Nanobody mutations against a uL30-like ribosomal protein

The target is the large ribosomal subunit protein uL30-like ferredoxin-like fold domain-containing protein from the DPANN group.

Target sequence: MIAAVLIRGYVRARKDVIETLRRLNLKRKFNLVILEERPEIMGMLKKVQHYVTYGKISEELRKELIQKYGEQKVYRLKPPRGGFKRSIKLLRPLGELGQREEMDSLIRRMM

Starting nanobody, numbered sequentially rather than by an antibody scheme: QVQLVESGGGLVQPGRSLRLSCAASGYNVKYYSSAWYRQAPGKQRELVASIYSDGSTDYADSVKGRFTISRDNGKNTVYLQMNSLKPEDTAVYYCNVRALDYWGQGTQVTVSS

Predicted complex (target, then binder):
């Protein structure tokens, strides 16, 4: 399972990026979606990588989300406690955007 | 232990209606996403409809406006109301609870004149 979080405003993004975010149900900042790790989904995430951060999620965190919120199509998270450590305008490793090894630590700070 | 039991399938003429039921036990349907899938002979299983913890729903394009997923939290049961049935709706219908990854045994729906 892959988790993706919208962290950058996209009002001025290209039209194809906006449409891809809509297809992923990523409409508001700090929306979280849980996705299957399929080639087409990974392609969509790469297309929007300048607006989202995404990566693997543990089964333990998935259960915690369900316990706290119920199982949702989209989770509306809070801004992360302590803020972002790096720029929300740059890809990893220099910034916060794009693919990361694991999403658990970021998501726990947003719950 | 989680158990899902589908019922309500059968043979019907085109244009008629059926209501499928999925009785759940071992968990509370209120807190989980439930879905109906269907599988026609020789085809892959496909998502038909979903209902989420907050009551929101999604449908496959092929069934929008004809099918309605719902649930009764008091009876711990999920339903699929199928209206205006077509021969291409013929399939085995399966109930699923997404996060727990449990499936029912399926109920056959056949739409034929």

Every structure and effect described here rests on a computed prediction of the interface, not on a measurement.

What does Y32→R + R98→H do to binding? In the starting nanobody, Y32 in CDR1 rests on target I66, and R98 in CDR3 grazes target R62 and E71. The pair greatly weakens predicted binding. The mutant cannot be placed on the target with confidence, so its contacts are unknown. Putting a charge in place of an aromatic ring beside isoleucine may be costly, but either mutation could be responsible.

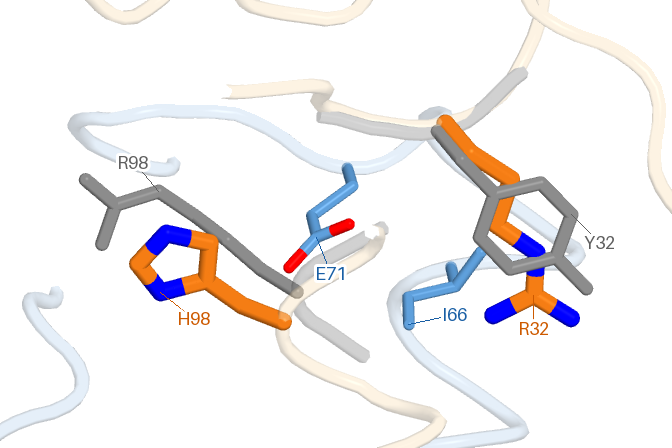
Y32→R + R98→H laid onto the parent's pose near target I66 and E71, with old side chains gray, new ones orange and target residues blue. Here and below, any dashes link polar atoms that lie close in one sampled model; the discussion ignores those that don't recur across predictions.

Is binding enhanced by Y52→W + D58→L? Both sit in CDR2, where Y52 lies against target Q72 and K73, and D58 touches that lysine and forms a salt bridge with it. No, predicted binding is diminished, and no reliable pose emerges. Leucine cannot pair with a positive charge, which is one plausible cause, though the tryptophan's share is unknown.

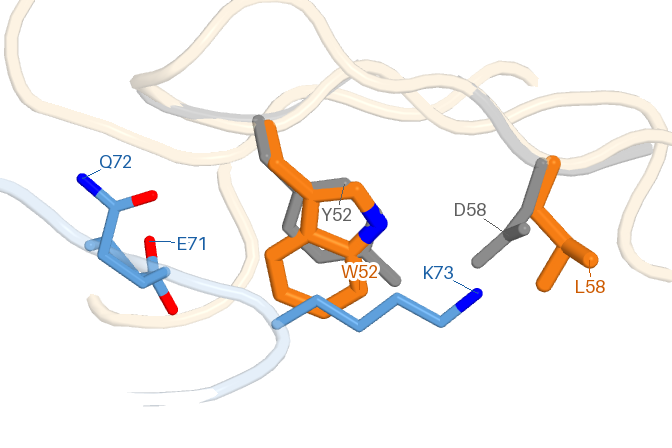
Y52→W + D58→L with target E71, Q72 and K73.

Which way does Y52→K + D54→E shift affinity? Binder Y52 contacts target Q72 and K73, while binder D54 leans on the same glutamine. Downward; expected affinity drops sharply. The mutant's position is uncertain. A lysine at 52 would remove a broad ring and bring a like charge near target K73, which may contribute.

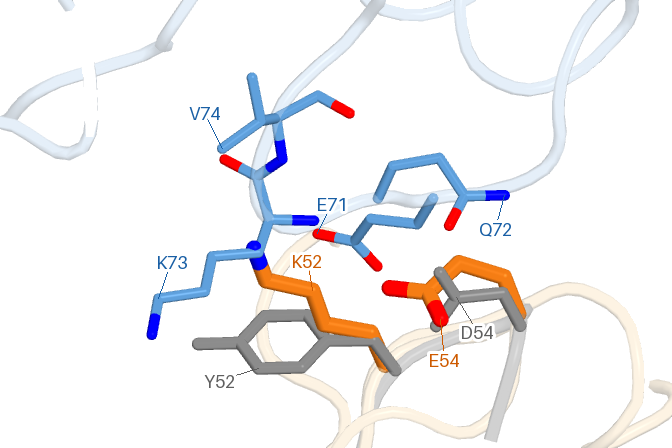
Y52→K + D54→E laid onto the parent's pose, with target E71, Q72, K73 and V74.

Can Y31→F + A99→H out-bind the parent sequence? Y31 in CDR1 shares a backbone-to-backbone hydrogen bond with target E71, and A99 in CDR3 lightly brushes target R62, I66 and E71. No, it is predicted to fall far short, with no dependable binding geometry. Phenylalanine could make the same backbone bond, so the missing hydroxyl or crowding by the larger histidine are likelier suspects.

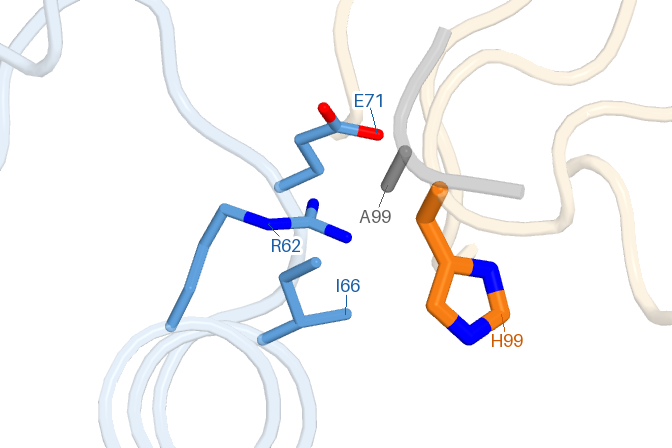
A99→H with target R62, I66 and E71.

What happens to binding with Y31→W + Y52→F + R98→L? Binder Y31 bonds to the backbone of target E71, binder Y52 covers target Q72 and K73, and binder R98 only skims the surface. Modelled binding becomes much weaker, and the starting design remains the parent sequence. There is no trustworthy pose to explain why. All three mutations add hydrophobic character, which may suit this largely polar patch poorly.

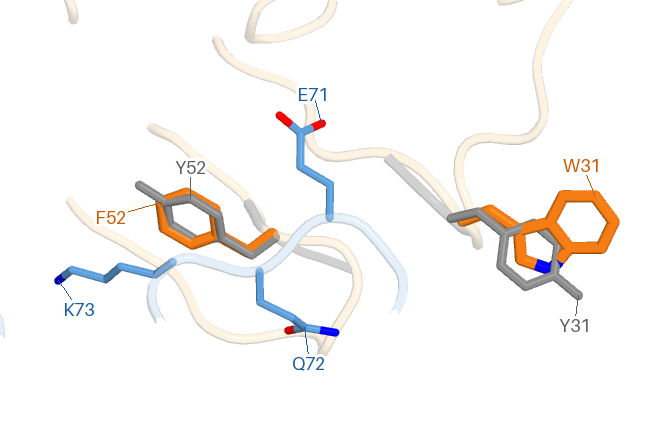
Y31→W + Y52→F laid onto the parent's pose, with target E71, Q72 and K73.

Does S33→R + R98→K enhance binding? S33 in CDR1 touches target E71 and hydrogen-bonds to it through the binder's backbone, while R98 makes only glancing contact with target R62 and E71. Yes, predicted binding is enhanced, and this mutant becomes the parent sequence. R33 keeps the serine's contacts, and K98 gains a salt bridge with target E36. Binder D58 no longer packs against target K73, though their salt bridge survives. The new charge pair and the extra positive charge near target E71 could both help.

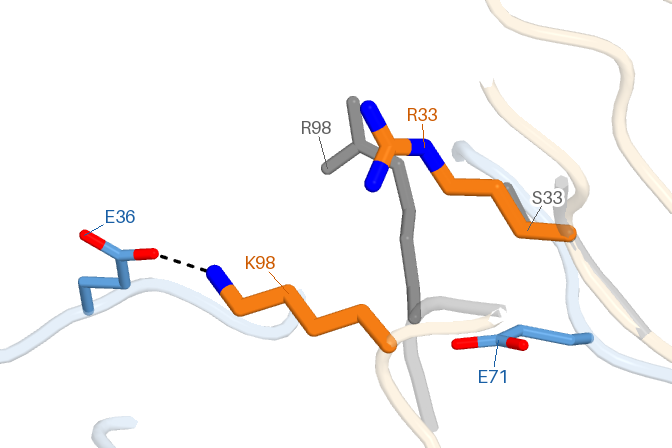
S33→R + R98→K with target E36 and E71.

In which direction does Y31→R + D54→N move affinity? Binder Y31 holds target E71 only backbone to backbone, and binder D54 sits against target Q72. Upward; affinity is predicted to rise, and both mutations are carried forward. R31 retains the backbone bond and adds hydrogen bonds to the backbone of target I66 and Q67, near the end of a helix, where exposed carbonyls suit arginine's donor groups. N54 still touches target Q72 and now hydrogen-bonds to it through both backbone and side chain. The richer polar network probably explains the gain.

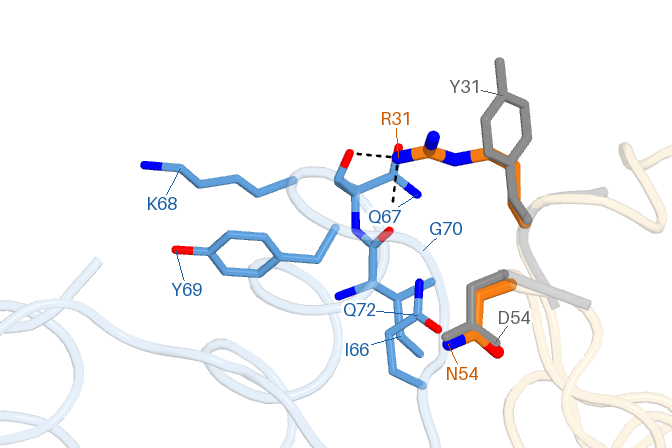
Y31→R + D54→N with target I66 through G70 and Q72.

Is Y32→M + R33→K predicted to out-bind the parent sequence? Binder Y32 packs against target I66, and binder R33 has both packing and a backbone hydrogen bond with target E71. No, it is expected to fall short. M32 and K33 keep the same partners, so the contacts do not account for the loss.

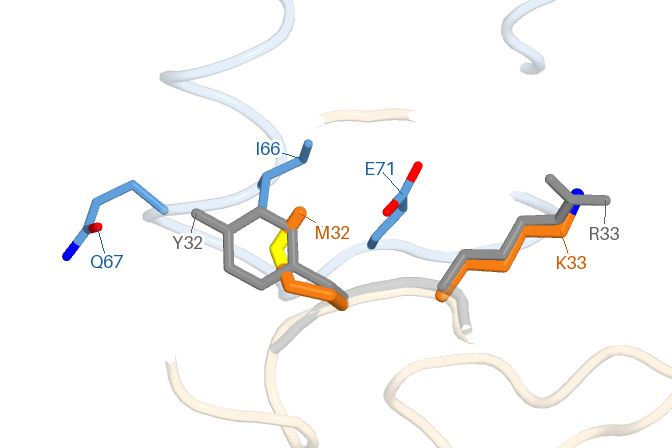
Y32→M + R33→K with target I66, Q67 and E71.

What does R33→S + N54→D do to binding? This restores two starting residues where R33 lies on target E71 and N54 hydrogen-bonds to target Q72. It weakens predicted binding. S33 keeps the local contacts, but D54 loses the hydrogen bonds, and the salt bridge from binder K98 to target E36 disappears too. Either loss might matter, and the second shows that mutations can disturb a residue they leave unchanged.

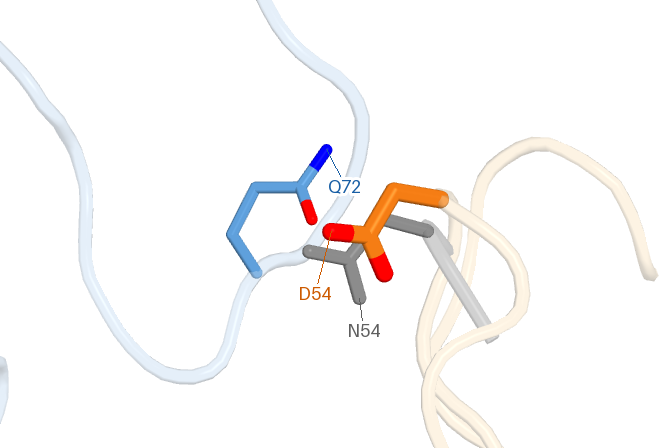
N54→D with target Q72.

Is binding enhanced by S34→N + Y52→W + S53→A? Binder S34 has no lasting target contact, Y52 lies on target Q72 and K73, and S53 fits against target G70 and E71, sharing a backbone bond with the latter. Yes, computed binding is enhanced, and all three mutations enter the parent sequence. W52 now spans target E71 as well as Q72 and K73, A53 keeps the serine's contacts, and N34 finds no steady partner. The larger ring is a plausible source of the gain, although it is not isolated here. Tryptophan's earlier loss may therefore reflect its pairing with D58→L or the different background.

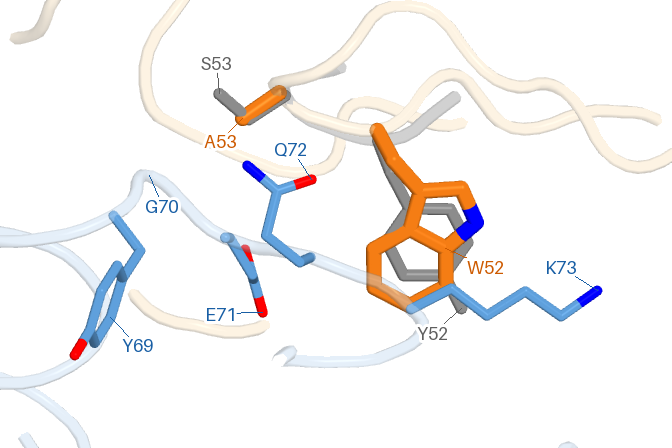
Y52→W + S53→A with target Y69 through K73.

Which way does affinity go with R31→K + Y32→F + W52→L? Binder R31 bonds to the backbone of target I66, Q67 and E71, Y32 rests on target I66, and W52 stretches over target E71 to K73. Downward; predicted affinity drops steeply, and the mutant has no convincing pose. Each replacement is smaller, so reduced packing and hydrogen bonding may add up despite the similar chemistry.

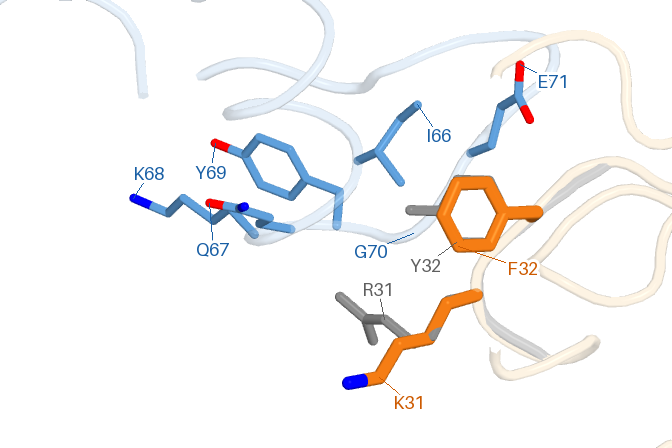
R31→K + Y32→F laid onto the parent's pose, with target I66 through E71.

Can Y32→K + W52→Y out-bind the parent sequence? Binder Y32 meets target I66, and binder W52 covers target E71, Q72 and K73. No, it is expected to fall well short. K32 still reaches target I66, but Y52 gives up target E71, and binder R31 loses its bond to the target I66 backbone. Binder D58 regains packing with target K73, apparently too little to offset a looser fit elsewhere.

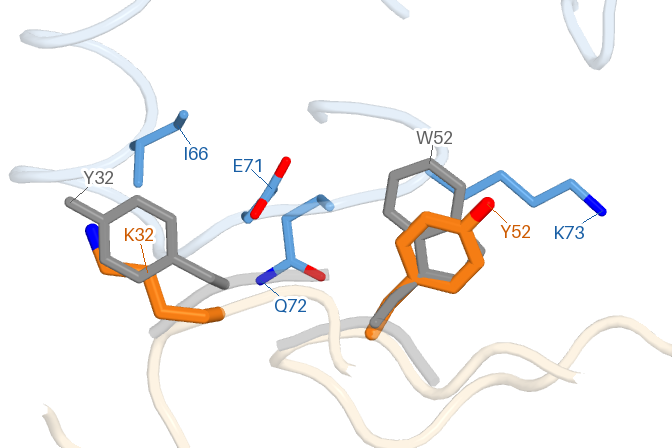
Y32→K + W52→Y with target I66, E71, Q72 and K73.

How does R31→K + Y32→E affect binding? Binder R31 hydrogen-bonds to the main chain of target I66, Q67 and E71, while binder Y32 leans on that isoleucine. It severely weakens modelled binding. K31 keeps the bonds to target Q67 and E71 but loses the one to I66, and E32 places a negative charge close to target E71. Repulsion probably compounds the loss of arginine's forked group, which bridges neighbouring carbonyls more easily than lysine's single amine.

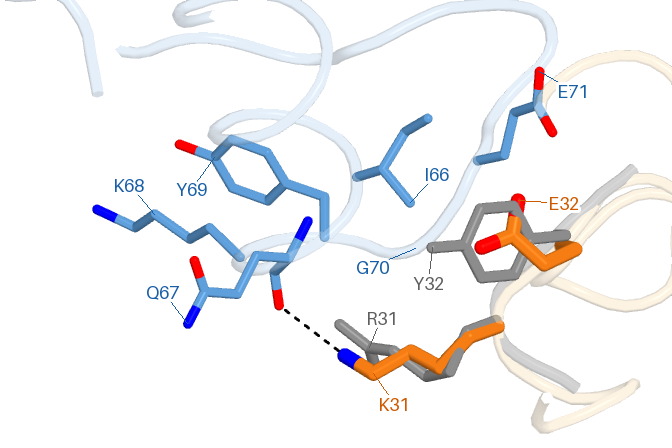
R31→K + Y32→E with target I66 through E71.

Does Y32→F + A53→G + D58→A enhance binding? Binder Y32 contacts target I66, A53 nestles against target G70 and E71, and D58 pairs with the charge of target K73. No, predicted binding is greatly diminished. F32 preserves the isoleucine contact, but G53 keeps only its backbone bond to target E71, and A58 scarcely reaches the lysine. Lost packing, a more flexible loop and the missing salt bridge could all contribute, as could removal of the tyrosine hydroxyl.

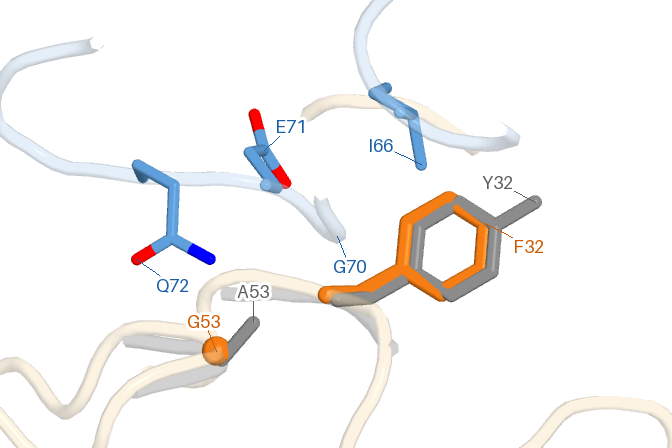
Y32→F + A53→G with target I66, G70, E71 and Q72.

In which direction does N28→L + N54→D shift affinity? N28 in CDR1 has no consistent target partner, while N54 touches and hydrogen-bonds to target Q72. Neither; predicted affinity is about unchanged, and the parent sequence is kept. L28 makes no stable contact, and D54 retains packing without the hydrogen bonds. Unless leucine compensates indirectly, those bonds seem to add little. That hints that positions 31 and 33 mattered more in the earlier mutants that swapped aspartate and asparagine at 54.

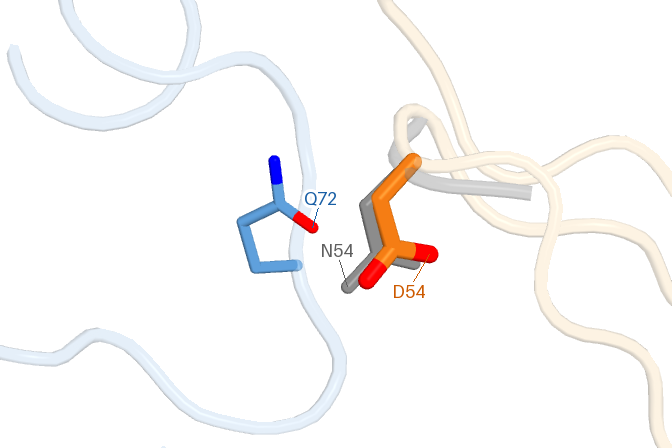
N54→D with target Q72.

Can Y32→A + R33→Q beat the parent sequence? These binder neighbours lie against target I66 and E71 respectively. No, its computed binding falls far short. A32 loses the isoleucine and merely grazes target E71, while Q33 keeps the arginine's contacts. Elsewhere, binder W52 slips off target E71 and binder K98 loses its salt bridge to target E36. The two CDR1 side chains may thus help seat the other loops.

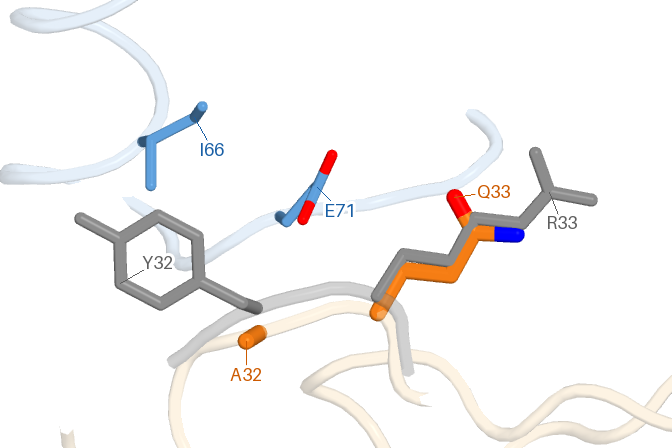
Y32→A + R33→Q with target I66 and E71.

What does R31→Y + W52→Q do to binding? Binder R31 bonds to the backbone of target I66, Q67 and E71, and binder W52 lies across target E71 to K73. It weakens predicted binding by a wide margin, and no credible pose remains. Tyrosine probably cannot reproduce arginine's bonds to the helix, and glutamine offers much less packing surface than tryptophan.

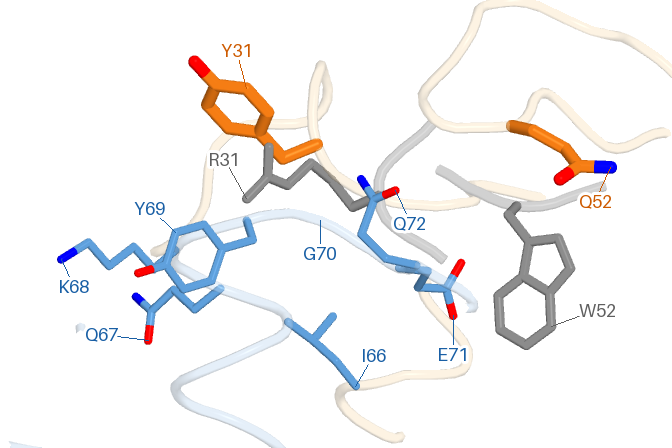
R31→Y + W52→Q with target I66 through Q72.

The best design overall carries Y31→R + S33→R + S34→N + Y52→W + S53→A + D54→N + R98→K. It is predicted to bind far better than the starting nanobody, with moderate confidence in the modelled interface.

Final sequence: QVQLVESGGGLVQPGRSLRLSCAASGYNVKRYRNAWYRQAPGKQRELVASIWANGSTDYADSVKGRFTISRDNGKNTVYLQMNSLKPEDTAVYYCNVKALDYWGQGTQVTVSS

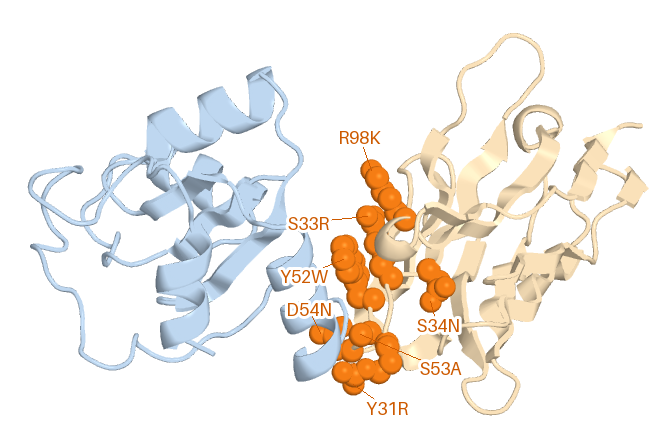
The final complex, with the target pale blue, the binder pale orange and side chains that differ from the start as orange spheres.

What does this target want from a binder? The predictions favor a grip on the target loop from G70 to K73 and the helix just before it, centred on target E71, which hydrogen-bonds to the binder's backbone at 31, 33 and 53. In CDR1 they favor arginine at 31 to reach the helix backbone, tyrosine at 32 against target I66, and arginine at 33 beside target E71. In CDR2 they favor a broad tryptophan at 52, a small side chain such as alanine at 53, and aspartate at 58 opposite target K73, while 54 appears to accept asparagine or aspartate. In CDR3, lysine at 98 supplies a salt bridge to target E36.

The predictions argue against replacing binder Y32, especially with an acid close to target E71, since every mutant that changes it fares worse. They also discourage swapping either CDR1 arginine for lysine, shrinking the ring at 52, reducing 53 to glycine, removing the charge at 58 and placing histidine at 99. Because every mutant combines mutations, these preferences are inferred from combinations and remain unproven for any single position.